Side-chain preferences of a minibinder against a Micromonosporaceae protein

The target was a thioesterase domain-containing protein from Micromonosporaceae, possibly represented here by a single domain. Its binding site lay mostly in loops, joined by a tryptophan and a phenylalanine in strands.

The target sequence was: MTPRAGELLEISRTASVQFVRPIMFRVIRTLDWTTYDGWAWLEGYELDAAGDAIARRTVFVQPAGLRRLSPTSPPAHQRTRRRTGTA

The starting binder, a helical design of 67 residues, was: SMSDEEIEDMYKYVNKFAKKYPEVIDLMEDLSDEMYDRIFLAIWRHYKRTGTMTKKVAYRIVREELQ

Structure prediction before any mutation:
Amino acid sequence: MTPRAGELLEISRTASVQFVRPIMFRVIRTLDWTTYDGWAWLEGYELDAAGDAIARRTVFVQPAGLRRLSPTSPPAHQRTRRRTGTA
Amino acid sequence: SMSDEEIEDMYKYVNKFAKKYPEVIDLMEDLSDEMYDRIFLAIWRHYKRTGTMTKKVAYRIVREELQ
Repeated sequence: MTPRAGELLEISRTASVQFVRPIMFRVIRTLDWTTYDGWAWLEGYELDAAGDAIARRTVFVQPAGLRRLSPTSPPAHQRTRRRTGTA
Repeated sequence: SMSDEEIEDMYKYVNKFAKKYPEVIDLMEDLSDEMYDRIFLAIWRHYKRTGTMTKKVAYRIVREELQ
């Protein structure tokens, strides 16, 4: 599963243990560069309970452990570097 | 600061660590993001330096970082 721009996610321990406390995350993009199978870099916004962006982050996660909440928009009551690959 | 490749290696390793030592992870409840990062970095650095990890060492590292 590859998250798409605008998707609202919950990121929790199942995506990476660094997220012991789940966060809400609005996707900007999945970085397009080679890494370990089953892992990906996501750029996006961490959201607060009101759905407002509180930080722009780039996180290294296992997409299989992500939870989709809404494909393209935040739910009514919930809600990027780098760059350059070497392939 | 760490390269992207080092960050990848660290998180790949610490996710395996958490699966192997869930009781150690249970000690790390309710910490700030910065404290989790410090602890996982310390665990990963021990592994990179020594090639080994044991439950006793893992507990020691966690306890030292929490002080």

All structures and binding changes were computed by a structure prediction model, and none was measured. Each mutant was made from, and compared with, the best design so far, called the parent.

In mutant E8Y, predicted target binding was greatly diminished. Glu8, in the binder's first helix, had hydrogen-bonded to the target's Thr35 and Trp41 while lying against its Tyr36, Trp41 and Phe60. The mutant could not be placed reliably, but a bulky phenol probably could not reproduce the carboxylate's bonds among these rings. Glu8 was kept.

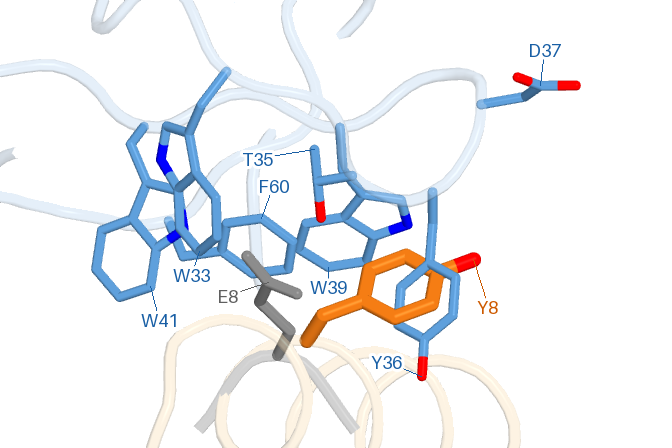
E8Y laid onto the parent's pose near target Thr35, Tyr36 and Trp41, with the old side chain gray, the new one orange and target residues blue. These views use one predicted model apiece and draw its polar contacts as dashes; the text goes by what most predictions agree on, which may be fewer bonds.

Mutant F40L gave a gain in predicted affinity and became the parent. In the binder's third helix, Phe40 had rested on target Val17, whereas leucine only grazed Val17 and Gln18. Elsewhere, binder Ile25 reached target Val17, binder Tyr36 hydrogen-bonded to that valine's backbone, and binder Glu29 formed a salt bridge with target Arg13, although binder Tyr11 left target Phe60. The smaller side chain may have let this target loop settle against the surrounding helices.

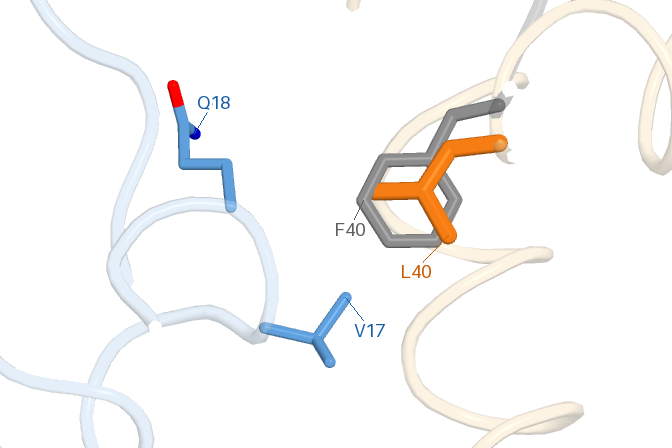
F40L beside target Val17 and Gln18.

Modelled binding dropped with N15M, and the change was discarded. Asn15, in the binder's first helix, had hydrogen-bonded to target Ser16 and the backbone of Val17. Methionine touched the target's Thr14, Ser16 and Trp39 but made neither bond. New contacts from binder Glu29 to target Val20 and Arg21 apparently did not compensate for removing a polar partner of the loop.

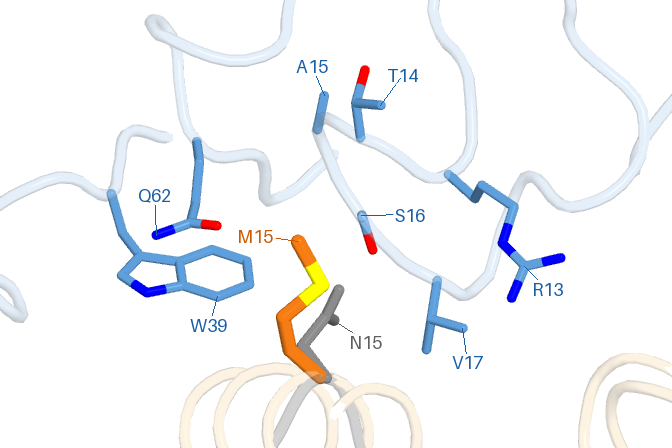
N15M near target Thr14, Ser16, Val17 and Trp39, with the old binder laid onto the new pose.

E8Y, repeated on the parent carrying Leu40, was predicted to be highly unfavorable for binding. Again no dependable pose emerged, and glutamate was retained. Its bonds to target Thr35 and Trp41 seemed to matter in both backgrounds.

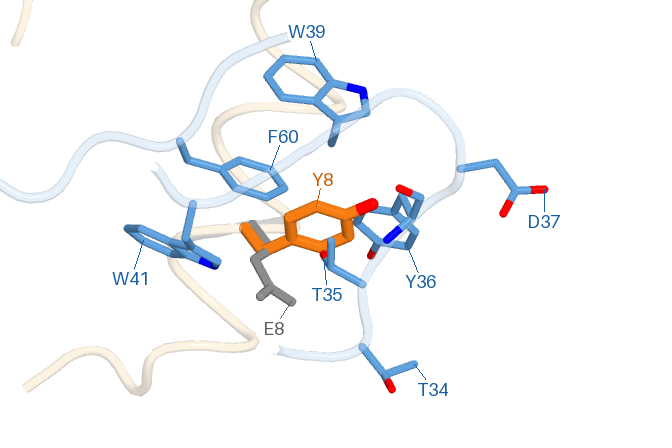
E8Y laid onto the parent's pose near target Thr35, Tyr36, Trp41 and Phe60.

Upon I7Y, the complex was predicted to form about as readily, so the parent stood. Tyrosine preserved the contact that this first-helix position made with target Trp41 and added a hydrogen bond to target Gln18. Binder Tyr11, however, lost contact with target Trp39, which may have offset the new bond.

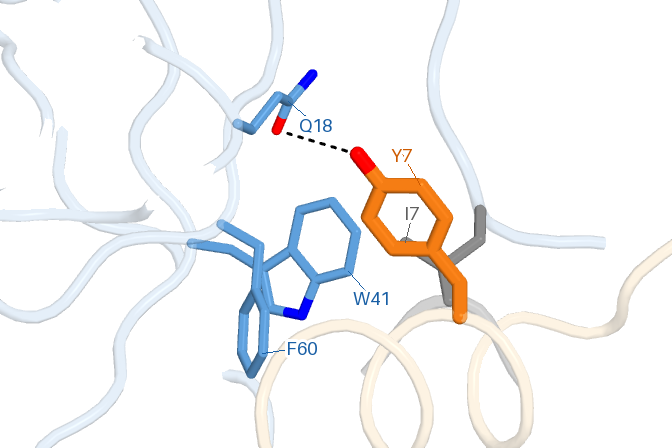
I7Y beside target Gln18, Trp41 and Phe60.

Mutant Y11H showed sharply diminished binding in the prediction and was set aside. Tyr11 had extended from the binder's first helix onto target Gln18 and Trp39. With histidine, the binder's placement was uncertain; the smaller, more polar ring presumably covered this surface poorly.

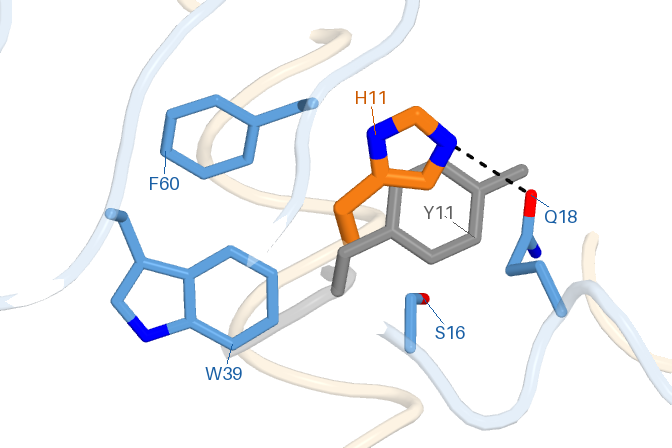
Y11H beside target Gln18, Trp39 and Phe60.

K12V brought a predicted affinity gain and was carried forward. Lys12, in the binder's first helix, had leaned on target Tyr36. Valine touched both that ring and target Trp39, and binder Asp9 recovered the hydrogen bond to target Tyr36 seen in the starting design. A nonpolar side chain probably suited this aromatic patch better than a flexible, charged one.

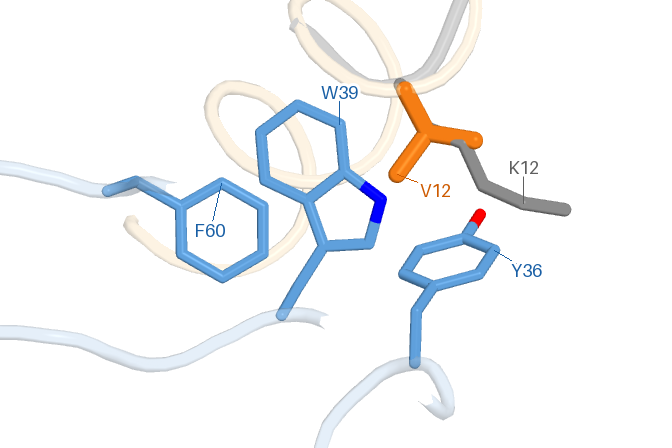
K12V beside target Tyr36, Trp39 and Phe60.

Given I7M, computed binding stayed level, and Ile7 remained. Methionine lay against target Trp41 just as isoleucine had, suggesting that the indole accepted hydrophobic partners of different shapes.

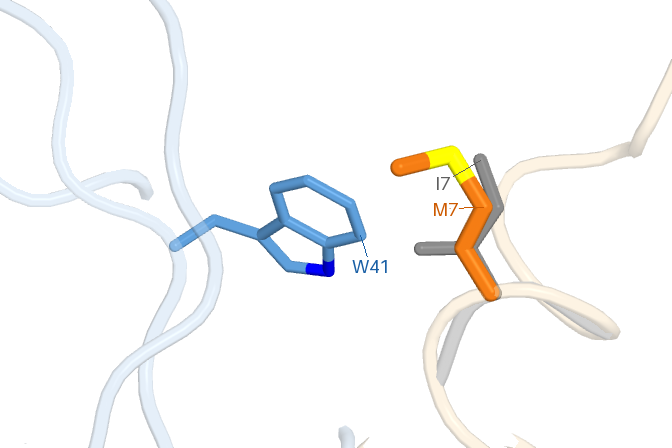
I7M beside target Trp41.

D26N was neutral for predicted binding and was not adopted. Asp26, in the binder's second helix, had formed a salt bridge with target Arg13, which the uncharged asparagine scarcely reached. The ion pair seemed to contribute little, as is common when water competes for the charges.

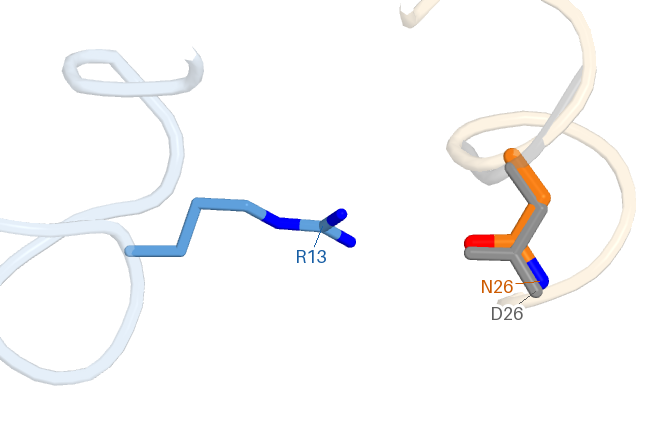
D26N beside target Arg13.

With D4R, the complex was expected to form more readily, and this mutant became the parent. Near the start of the binder's first helix, Asp4 had touched target Trp33. Arginine spanned target Trp33 and Trp41, and binder Tyr11 regained target Phe60. Its longer reach, and the attraction of a cationic group to indole rings, may explain the improvement.

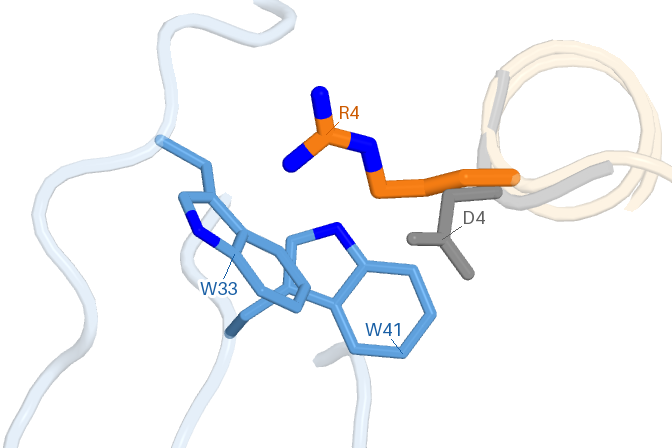
D4R beside target Trp33 and Trp41.

In mutant V12W, predicted binding was preserved, and valine stayed. In the parent, binder Val12 now contacted target Phe60 as well as Tyr36 and Trp39. Tryptophan kept the latter contacts but not Phe60, so its extra bulk appeared to offer no net advantage.

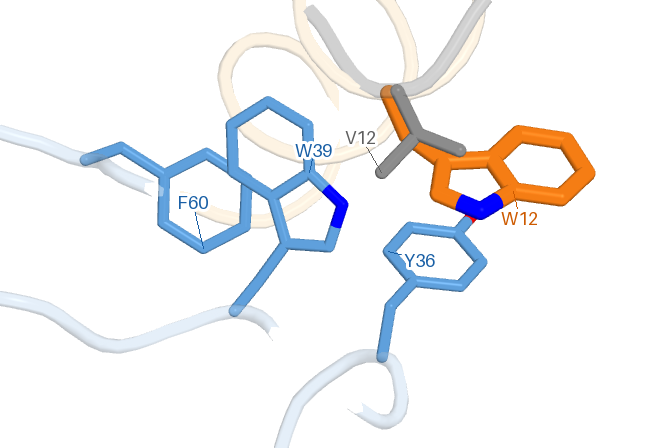
V12W beside target Tyr36, Trp39 and Phe60.

S32E left predicted affinity on a par with the parent and was not retained. Ser32, in the loop before the binder's third helix, had only brushed target Arg21. Glutamate found no stable target contact despite its complementary charge.

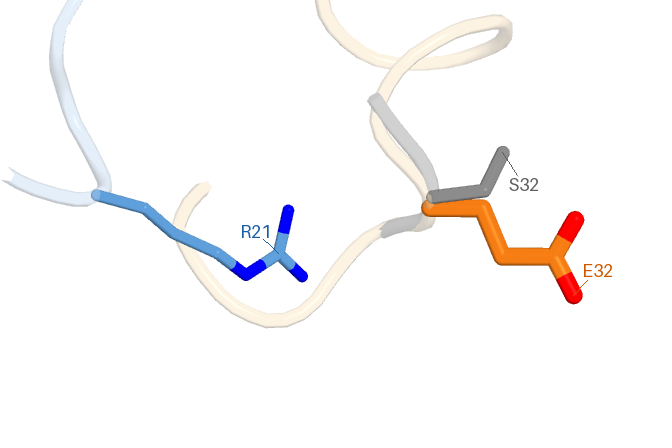
S32E near target Arg21.

Modelled binding held level with S32W, leaving the parent unchanged. Tryptophan gave up serine's marginal contact with target Arg21 and found no lasting partner, while binder Ile25 lost contact with target Val17. Both changes at this position suggested that it lay at the edge of the interface.

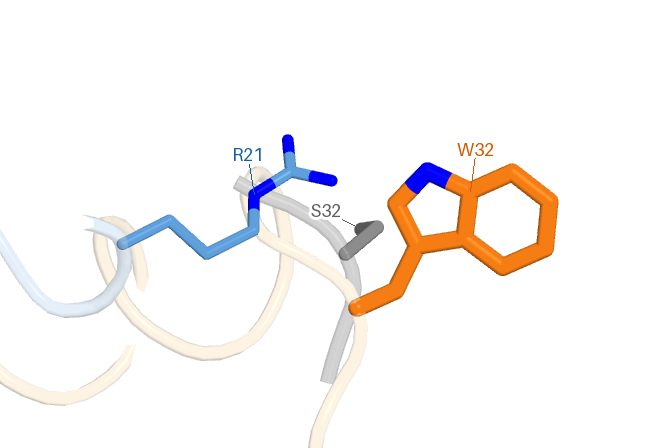
S32W near target Arg21.

N15E was computed to be neutral for binding, and asparagine was kept. Glutamate lost the hydrogen bond to target Ser16, gained one to target Gln62 and retained the bond to the target's Val17 backbone; binder Val12 moved off target Phe60. Since methionine had lacked that backbone bond and fared worse, a polar group able to make it may be what this position needed.

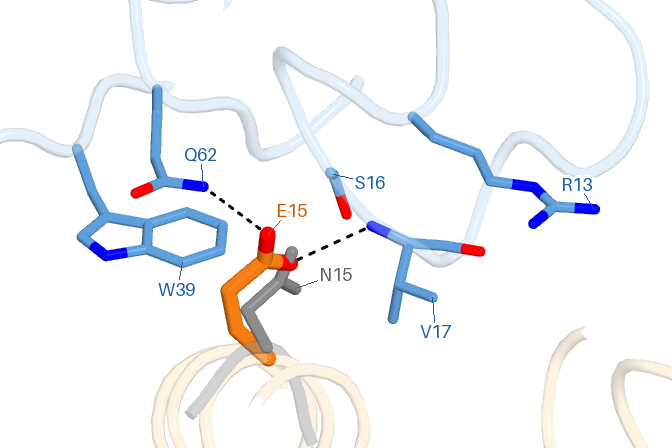
N15E beside target Ser16, Val17, Trp39 and Gln62.

After D9S, the complex was predicted to form as readily as before, and the change was not taken up. Asp9, in the binder's first helix, had hydrogen-bonded to target Tyr36, whereas serine hardly touched it. That bond therefore appeared dispensable.

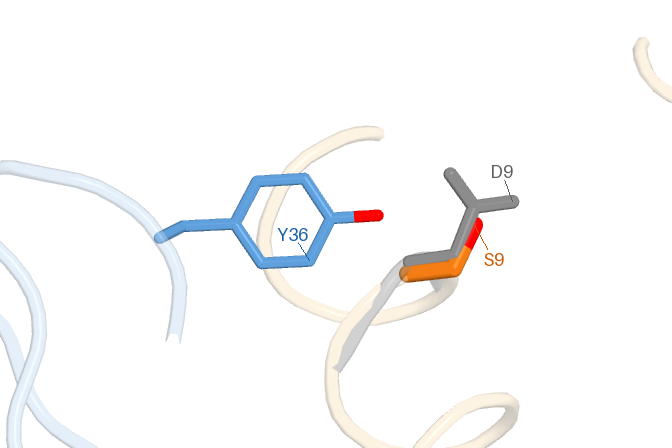
D9S near target Tyr36, with the old binder laid onto the new pose.

In mutant V14L, predicted binding was enhanced, and the change was kept. Val14, in the binder's first helix, had sat against target Val17, which leucine only skimmed. Binder Ile25 gained contact with target Arg13, but binder Glu29 lost its salt bridge to that arginine and binder Asn15 its hydrogen bond to target Ser16. These contacts did not explain the gain.

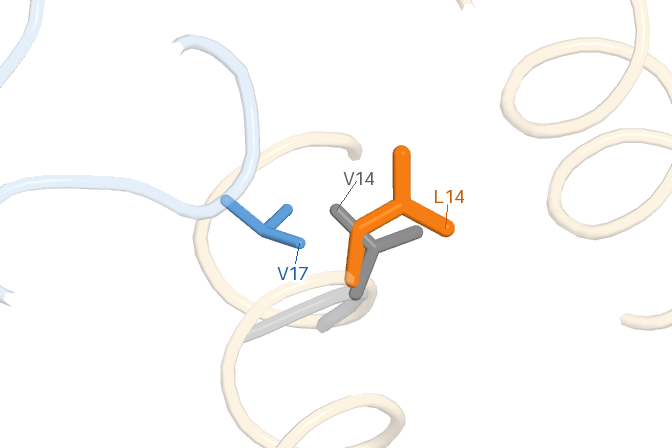
V14L beside target Val17.

The best design thus combined D4R, K12V, V14L and F40L. It ranked far above the start in predicted binding, and its interface was modelled with confidence.

Its sequence was: SMSREEIEDMYVYLNKFAKKYPEVIDLMEDLSDEMYDRILLAIWRHYKRTGTMTKKVAYRIVREELQ

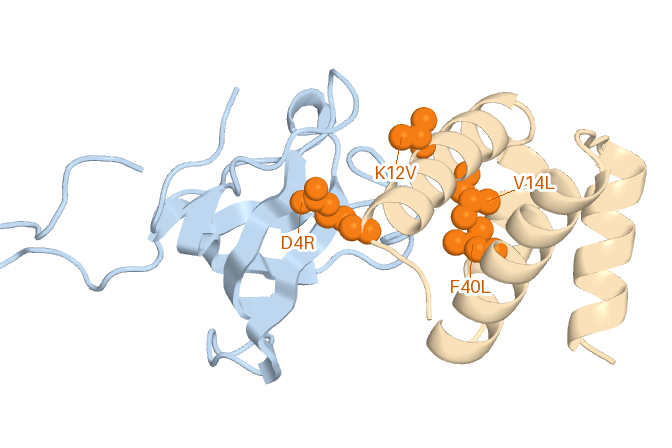
The final complex, with the target pale blue, the binder pale orange and the side chains that differ from the start as orange spheres.

Overall, the predictions favored a binder whose first helix covered the target's aromatic residues Trp33, Tyr36, Trp39, Trp41 and Phe60. The binder's hydrogen-bonding Glu8 and aromatic Tyr11 appeared central, although each was tested against only one alternative. Around them, arginine was preferred to aspartate at position 4 and a hydrophobic residue to lysine at position 12, while position 7 accepted isoleucine, methionine or tyrosine. Against the target loop around Val17, the predictions favored asparagine or glutamate at binder position 15, able to bond to the backbone, and leucine at positions 14 and 40. The changes tried at binder positions 9, 26 and 32 made little difference. The changes to avoid for predicted binding were tyrosine at position 8, histidine at position 11 and, less severely, methionine at position 15.